# Reading the interface of a nanobody against a Streptomyces tetratricopeptide repeat protein

The starting design is a nanobody (VHH) that the model cannot place with confidence on its target, a tetratricopeptide repeat-containing protein from an unclassified Streptomyces. All structures and binding effects here are computed, with nothing measured.

Target sequence: MRPALATGTGTGTGTDPIVLFRTAGALRRLGRYDEGLSAIDRAIDCLPPGDISVHADLVRERSLLCAALGLHQHRAPTRASSGVPS

Starting nanobody: QVQLQESGGGLVQAGGSLRLSCAASGTDFSYTNFGWYRQAPGKERELVAGISSSDIITYADSVKSRFTISRDNAKNTVYLQMNSLKPEDTAVYYCAARDVRRPLEDYWGQGTQVTVSS

This is the structural model for those sequences.
């Protein structure tokens, strides 16, 4: 079940956490770290509480993206999708 | 400490409607994903609907088009509007929350009973 994005942000990007996870990994391997981080934060955002099916994978991928960007040294951003430990 | 309180459950005849509320405290709605789950006797708890901190919405196939999840950030409350109710919707309904900054910590309410009669 894939409802439309309610926030009105982004076009052409799905809300399937598995698709977003794979996209983030591909972007990281291409060196497109900012885009990868955006995709993984959206994947975390799409995963409902209580759904543990891929959630450790999402946290790990985000950690790799943050390490590539040096973000583990930054103050927490103001957006909800940035609170994952690295 | 995140605390969740469900309300709005009750007895309703098939075809009727109910609105469940989940009042949340101890969490910042800008960072919080919510979900509604249900558990009928003898069955596993299942996801009914989810709404992210960015208003991305997911529904189980069994409730799609009949149920609507929404949130009111000013009231710190998440809603589940349930229309065209069926006896199969009878269950205890639970609100769940996760702060996306702490993605390994899920919080649950105590549940509210929904009973749909013949």
């Amino acid at each position: 079940m894939r409802p439309a994005l309610a926030t009105g942000t982004g076009t052409g990007t799905g809300t399937d956490p598995i698709v977003l996870f794979r996209t983030a990994g591909a972007l990281r391997r291409l060196g497109r770290y900012d885009e990868g981080l955006s995709a993984i934060d959206r994947a975390i955002d799409c995963l409902p509480p209580g759904d543990i099916s891929v959630h450790a994978d999402l946290v790990r991928e985000r950690s790799l993206l943050c390490a590539a960007l040096g973000l583990h040294q930054h103050r927490a951003p103001t957006r909800a999708s940035s609170g994952v430990p690295s | 400490q995140v605390q969740l309180q469900e309300s709005g459950g009750g007895l309703v005849q098939a075809g009727g409607s109910l609105r469940l509320s989940c009042a949340a405290s101890g969490t910042d709605f800008s960072y919080t994903n919510f979900g509604w789950y249900r558990q009928a006797p003898g069955k596993e708890r299942e996801l009914v609907a989810g709404i992210s901190s960015s208003d991305i919405i997911t529904y189980a196939d069994s409730v799609k088009s009949r149920f609507t999840i929404s949130r009111d950030n000013a009231k710190n409350t998440v809603y589940l509007q349930m229309n065209s109710l069926k006896p199969e919707d009878t269950a205890v309904y639970y609100c769940a929350a996760r702060d996306v900054r702490r993605p390994l910590e899920d919080y649950w309410g105590q549940g509210t009973q929904v009973t749909v009669s013949s």

Numbering runs sequentially along each chain, without an antibody scheme. Each mutant changes the running best, initially the starting design, and is compared with it. CDR1, CDR2 and CDR3 are the binder's variable loops.

## Tyr31Asn and Ser54Thr

Tyr31Asn in CDR1 and Ser54Thr in CDR2 leave predicted affinity about the same. An aromatic ring becomes a small amide and a serine gains a methyl group, but placement remains uncertain. The starting design stays.

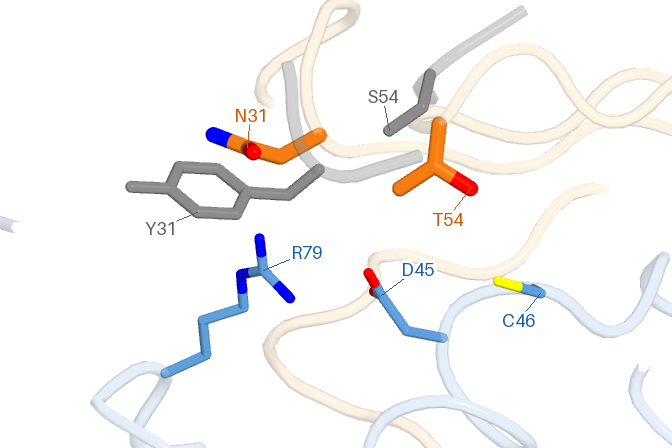
Tyr31Asn and Ser54Thr overlaid near target Asp45, Cys46 and Arg79, with old side chains gray, new ones orange and target residues blue. These views use one predicted model apiece and draw its polar contacts as dashes; the discussion ignores those that don't recur across predictions.

## Gly35Tyr and Ile56Val

With Gly35Tyr in CDR1 and Ile56Val in CDR2, predicted affinity decreases. One adds a bulky ring and the other trims a hydrophobic side chain. Neither design docks reliably, so contacts cannot explain the loss.

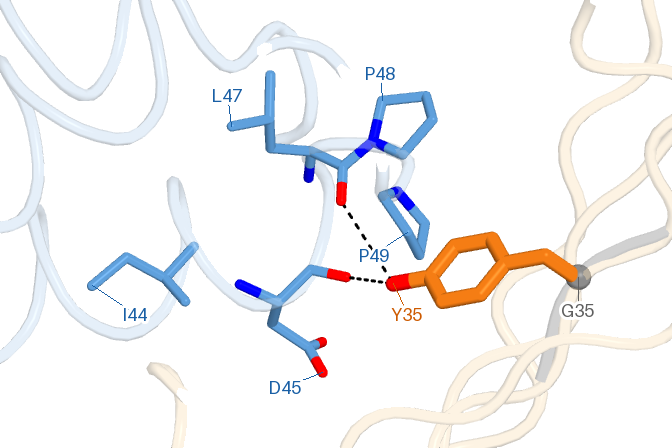
Gly35Tyr overlaid near target Ile44, Asp45 and Pro49.

## Phe34Ala and Ile57Phe

Phe34Ala in CDR1 and Ile57Phe in CDR2 make binding less likely, by the model. Removing the phenylalanine ring might weaken the binder's own packing, but there is no dependable interface to interpret.

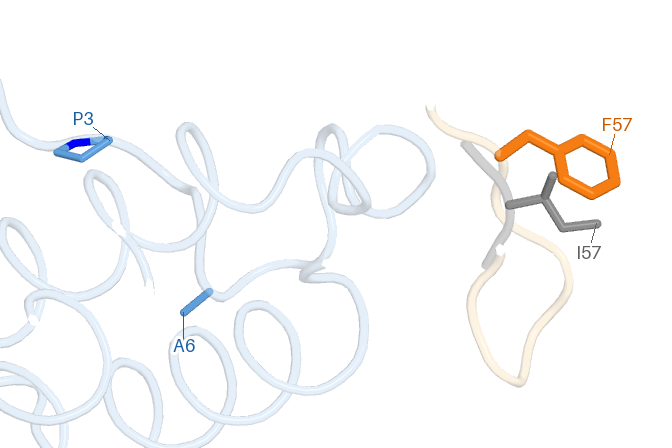
Ile57Phe with target Pro3 and Ala6.

## Ser30Leu, Thr58His and Pro103Ile

Together, Ser30Leu, Thr58His and Pro103Ile are predicted to stabilize the complex. The binder now has a defined position, with Ile103 in CDR3 resting against the target's helical residues Ile44, His55 and Val59. A branched hydrocarbon suits this largely nonpolar patch.

Leu30 in CDR1 and His58 in CDR2 make no consistent contact, so Ile103 is the most plausible contributor, though it is not tested alone. All three changes enter the running best.

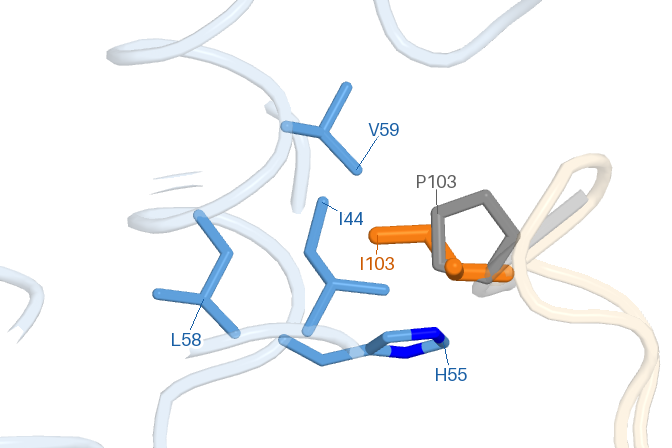
Pro103Ile overlaid near target Ile44, His55, Leu58 and Val59.

## Ser54Arg, Val100Thr and Arg102Thr

Predicted affinity is essentially unchanged by Ser54Arg, Val100Thr and Arg102Thr. Binder Arg54 replaces serine's hydrogen bond to target Asp45 with a salt bridge. In CDR3, Thr100 lies against target Ile44, which valine only grazes, and makes a backbone hydrogen bond to target Arg62. Position 102 stays unengaged.

However, binder Ser52 and Ser53 lose their hydrogen bonds to Asp45, perhaps cancelling those gains. The running best stands.

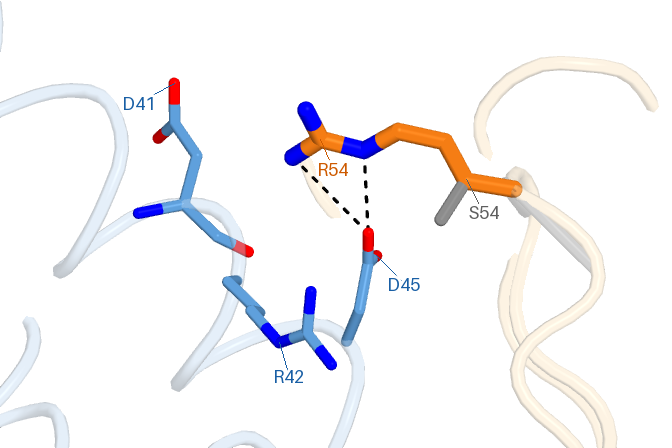
Ser54Arg overlaid near target Asp41, Arg42 and Asp45.

## Ile103Gly and Leu104Gly

The CDR3 pair Ile103Gly and Leu104Gly is predicted to destabilize the complex. Both original side chains cover target His55 and Val59, and Ile103 also reaches target Ile44. Without them, placement becomes uncertain, probably because adjacent glycines remove the hydrophobic anchor and loosen the loop.

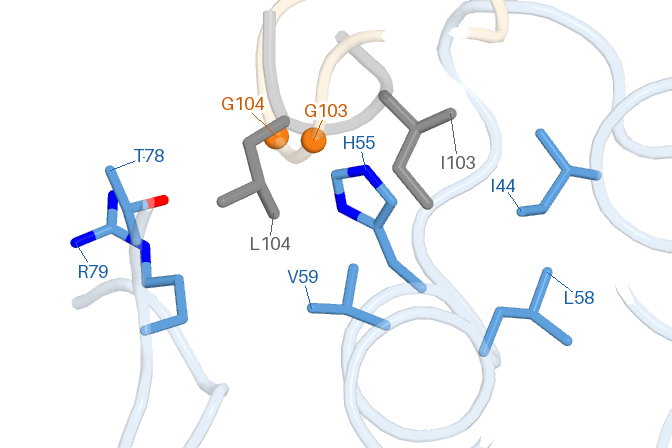
Ile103Gly and Leu104Gly laid onto the earlier pose, near target Ile44, His55 and Val59.

## Ser54Arg, Ile57Leu and Val100Thr

Combining Ser54Arg, Ile57Leu and Val100Thr decreases predicted affinity. Binder Arg54 again forms a salt bridge with target Asp45, but Thr100 only brushes that residue, and position 57 has no lasting contact either way. Binder Ile103 and Leu104 both leave target His55, which may cost more than binder Arg98 recovers by moving against it.

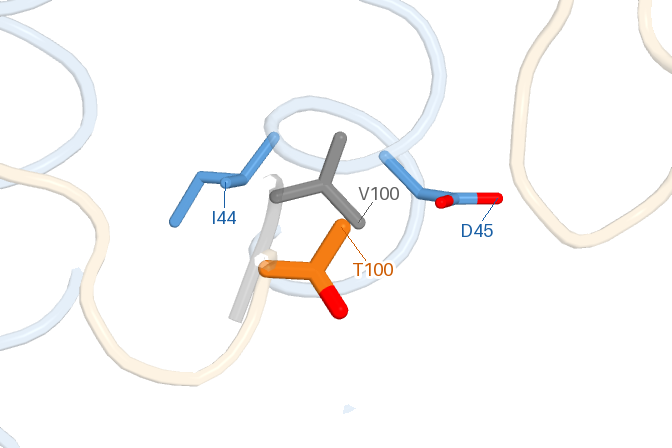
Val100Thr with target Ile44 and Asp45.

## Ser54Arg and Arg102Thr

With Ser54Arg and Arg102Thr, predicted affinity increases. Binder Arg54 lies along target Asp41 and Asp45, forms a salt bridge with the latter, and hydrogen-bonds to the backbone of target Thr78. A long, positive side chain suits two acids one helical turn apart. Binder Thr102 lightly meets target Val59, Arg62 and His74, while binder Tyr31 gains contact with target Ala76.

Both changes are carried forward. The earlier mutant with this pair plus Val100Thr shows no predicted gain, suggesting that Thr100 is a cost in this setting.

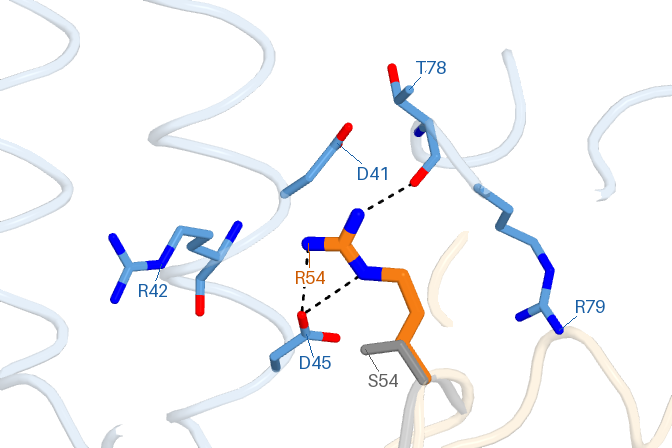
Ser54Arg overlaid near target Asp41, Asp45 and Thr78.

## Leu30Tyr and Ile103Arg

By the model, the mutant carrying Leu30Tyr and Ile103Arg is far less likely to bind. In the running best, Leu30 makes a backbone hydrogen bond to target Arg79, and Ile103 nestles among target Ile44, Leu58 and Val59. The mutant has no reliable placement. Putting a charge into that hydrophobic patch is the likely problem, although Tyr30 may contribute.

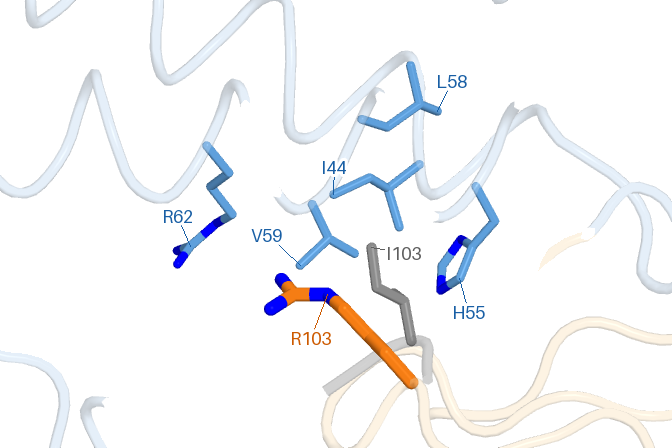
Ile103Arg with target Ile44, Leu58, Val59 and Arg62.

## Asp28Leu, Tyr31Gln and Ala97Phe

Predicted affinity decreases sharply with Asp28Leu, Tyr31Gln and Ala97Phe. The binder's Tyr31 ring rests on target Ala76 and Arg79, whereas glutamine finds no steady partner. Binder position 28 stays out of contact, and position 97 only skims target Pro49 before and after. The missing ring is therefore a plausible cause, alongside binder Arg54's lost packing against target Asp45.

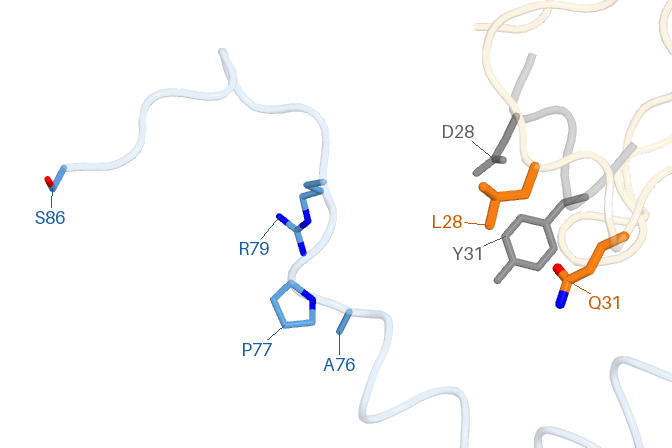
Tyr31Gln and Asp28Leu with target Ala76, Pro77 and Arg79.

## Val100Thr and Leu104Gly

Val100Thr and Leu104Gly are predicted to stabilize the complex, and both join the running best. Binder Thr100 keeps valine's contact with target Ile44 but not those with Pro77 and Arg62. Gly104 gives up leucine's packing against target His55 and Val59. The binder shifts, however: its Arg98 settles against His55, its Thr102 makes a backbone hydrogen bond to that histidine, and its Ile103 moves from target Ile44 to Ala56.

This design differs from the earlier Ser54Arg, Val100Thr and Arg102Thr mutant only by Leu104Gly, so glycine earns the credit in this background. It may let CDR3 reseat while Ile103 remains as an anchor.

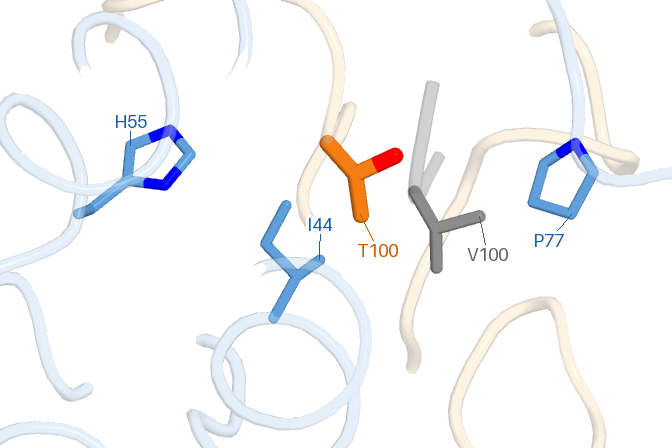
Val100Thr with target Ile44, His55 and Pro77.

## Arg54Ser and Thr102Ile

Arg54Ser with Thr102Ile brings a large decrease in predicted affinity. Serine still hydrogen-bonds to target Asp45, but lacks arginine's salt bridge and its reach to target Asp41 and Pro77. As the binder shifts, its Ile102 loses the backbone hydrogen bond to target His55. Both losses could matter.

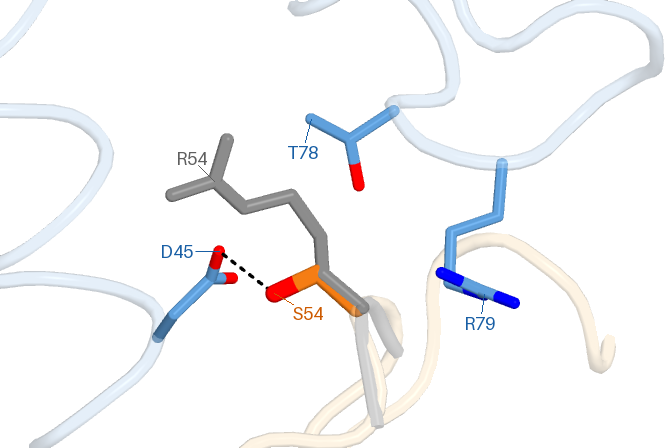
Arg54Ser overlaid near target Asp45, Thr78 and Arg79.

## Phe34Pro and Thr102Arg

Phe34Pro and Thr102Arg make binding much less likely, by the model. Beforehand, binder Phe34 only grazes target Pro49 and Thr102 has its backbone bond to target His55; afterwards, no clear docking remains. Proline may distort the binder's strand, and arginine may fit poorly in the reseated CDR3.

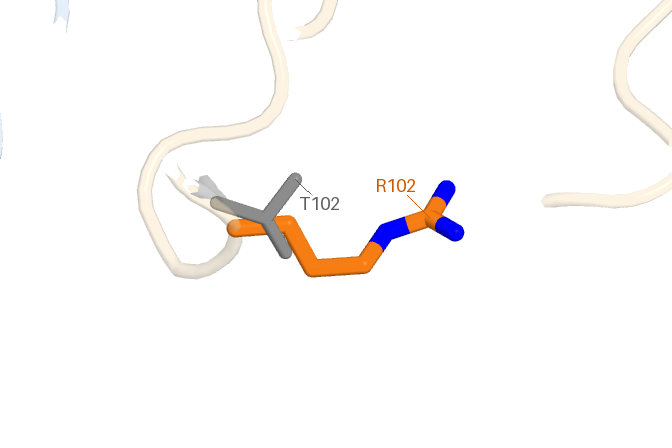
Thr102Arg, with no target residue close enough to be drawn.

## Asn33Trp, Ile56Lys and Thr100Leu

The combination of Asn33Trp, Ile56Lys and Thr100Leu is predicted to destabilize the complex severely. All three original residues meet the end of one target helix: Asn33 hydrogen-bonds to the backbone of target Ile44, Thr100 lies against that residue, and Ile56 leans on target Asp45. The model cannot place the mutant confidently, perhaps because larger side chains crowd this spot.

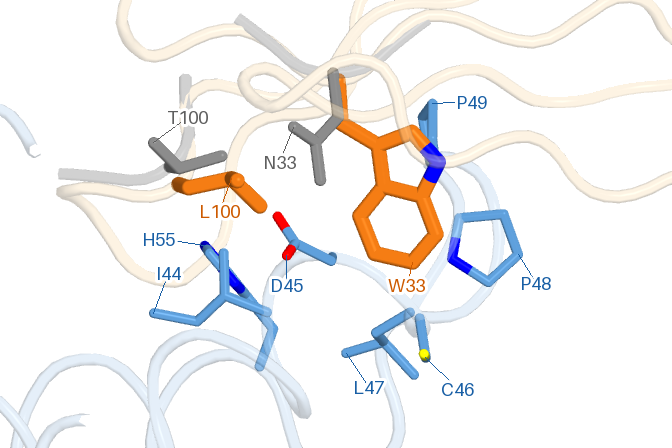
Asn33Trp and Thr100Leu laid onto the earlier pose, near target Ile44, Asp45 and His55.

## Tyr31Trp, Thr100Gln and Ile103Met

With Tyr31Trp, Thr100Gln and Ile103Met, predicted affinity decreases steeply. The binder's ring at 31 moves from target Ala76 to Pro77, and Gln100 only brushes target Ile44. Met103 keeps target Val59 but trades Ala56 and Arg60 for Arg62. In the shifted complex, binder Arg54 also leaves target Asp41 and Pro77. Each change keeps its broad chemical class, which suggests that shape matters too.

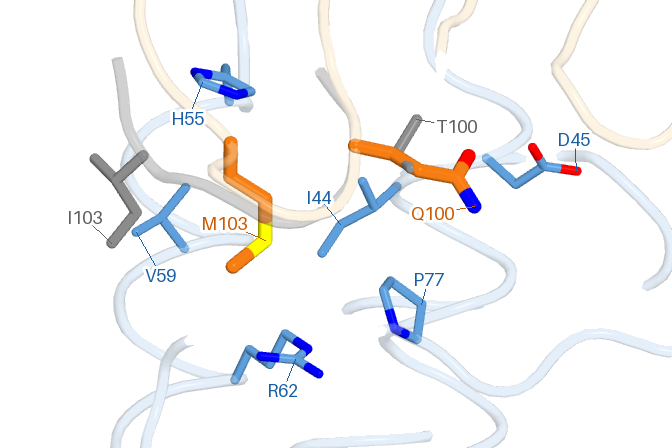
Ile103Met and Thr100Gln overlaid near target Ile44, Val59 and Arg62.

## Arg54Leu, Ala97Asn and Asp99Glu

The model finds binding far less likely after Arg54Leu, Ala97Asn and Asp99Glu, and placement becomes uncertain. Leucine cannot reproduce arginine's salt bridge with target Asp45, a plausible cause. Binder Ala97 and Asp99 have only glancing contacts with target Pro49 and His55, respectively, but enlarging them could also disturb CDR3.

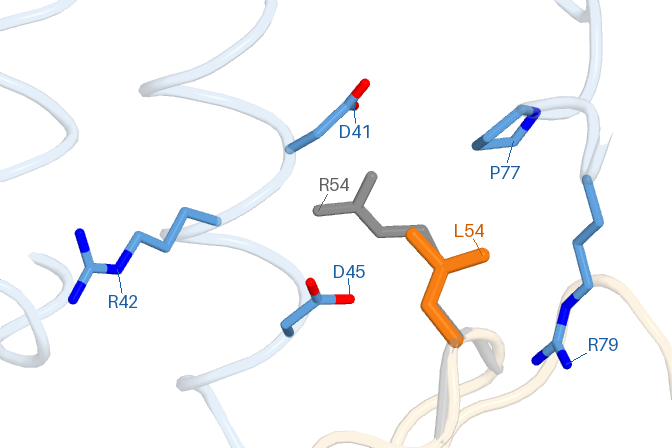
Arg54Leu laid onto the earlier pose, near target Asp41, Asp45 and Pro77.

## Asn33Ser and Arg54Asp

Asn33Ser and Arg54Asp are predicted to destabilize the complex greatly. Binder Asp54 puts a negative charge beside target Asp45, presumably turning attraction into repulsion. The shorter Ser33 loses the hydrogen bond to the backbone of target Ile44. The binder shifts, and its Ser52 hydrogen bond and Ile56 packing with Asp45 disappear as well.

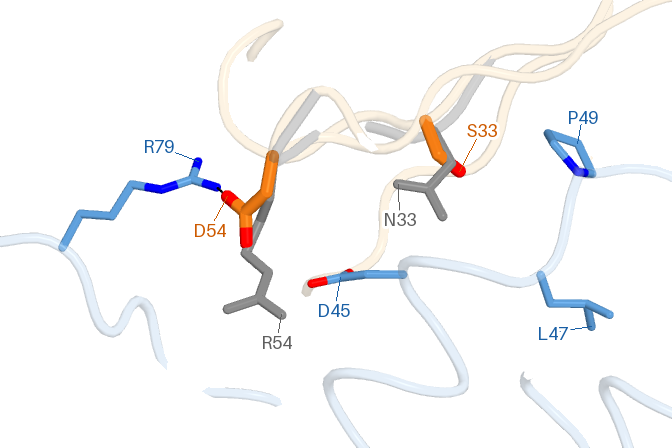
Arg54Asp and Asn33Ser overlaid near target Asp45, Leu47 and Pro49.

## Tyr31Thr and Asp99Phe

Tyr31Thr plus Asp99Phe decreases predicted affinity by a wide margin. Binder Thr31 loses the ring's contact with target Ala76. Phe99 gains a backbone hydrogen bond to target His55, but the binder shifts, bringing its Arg101 near target Arg62 and taking its Trp108 off target Gly50. Lost packing and charge repulsion probably outweigh the new bond.

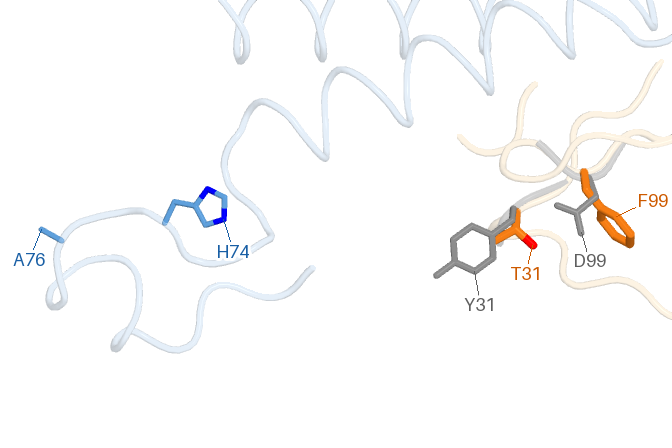
Tyr31Thr and Asp99Phe with target His74 and Ala76.

## The overall best design

The best design carries Ser30Leu, Ser54Arg, Thr58His, Val100Thr, Arg102Thr, Pro103Ile and Leu104Gly. Its predicted affinity is far higher than the starting design's, although the model is only moderately confident in the interface.

Final nanobody: QVQLQESGGGLVQAGGSLRLSCAASGTDFLYTNFGWYRQAPGKERELVAGISSRDIIHYADSVKSRFTISRDNAKNTVYLQMNSLKPEDTAVYYCAARDTRTIGEDYWGQGTQVTVSS

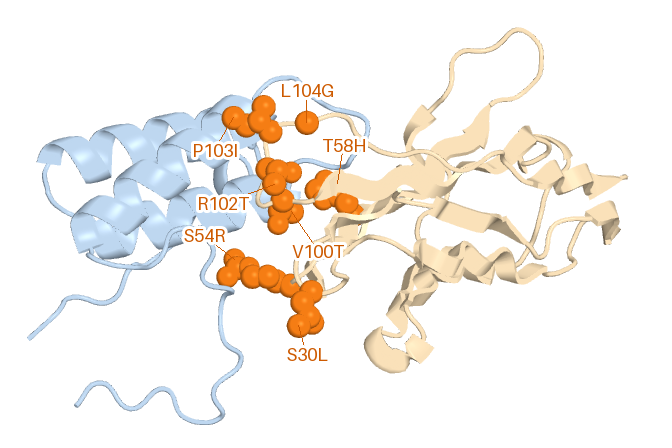
The whole final complex, with the target pale blue, the binder pale orange and side chains that differ from the start as orange spheres.

## What this target wants from a binder

The predictions favor a long, positive side chain at binder position 54, where arginine meets target Asp41 and Asp45. Binder Ser52 and Ile56 also engage Asp45, while binder Asp55 forms a salt bridge with target Arg79. In CDR1, they favor tyrosine at 31 against target Ala76 and a compact amide at 33 for the backbone of target Ile44.

In CDR3, the preferred anchor is a branched hydrophobe, Ile103, against target Ala56, Val59 and Arg60. Small residues accompany it: Thr102 at target His55, and Thr100 at target Ile44, favored only alongside Gly104.

The target loop from Leu47 to Asp51 is held by binder Tyr37, Leu47 and Trp108 from the framework, and Ala96, Arg98 and Asp106 from CDR3. These supply packing and hydrogen bonds to the target backbone, though no mutant tests them.

The predictions argue against serine, leucine or aspartate at binder position 54, glycine, arginine or methionine at 103, replacing Tyr31, and added bulk at 33 and 100. Because the changes come in groups, most of these preferences remain inferences.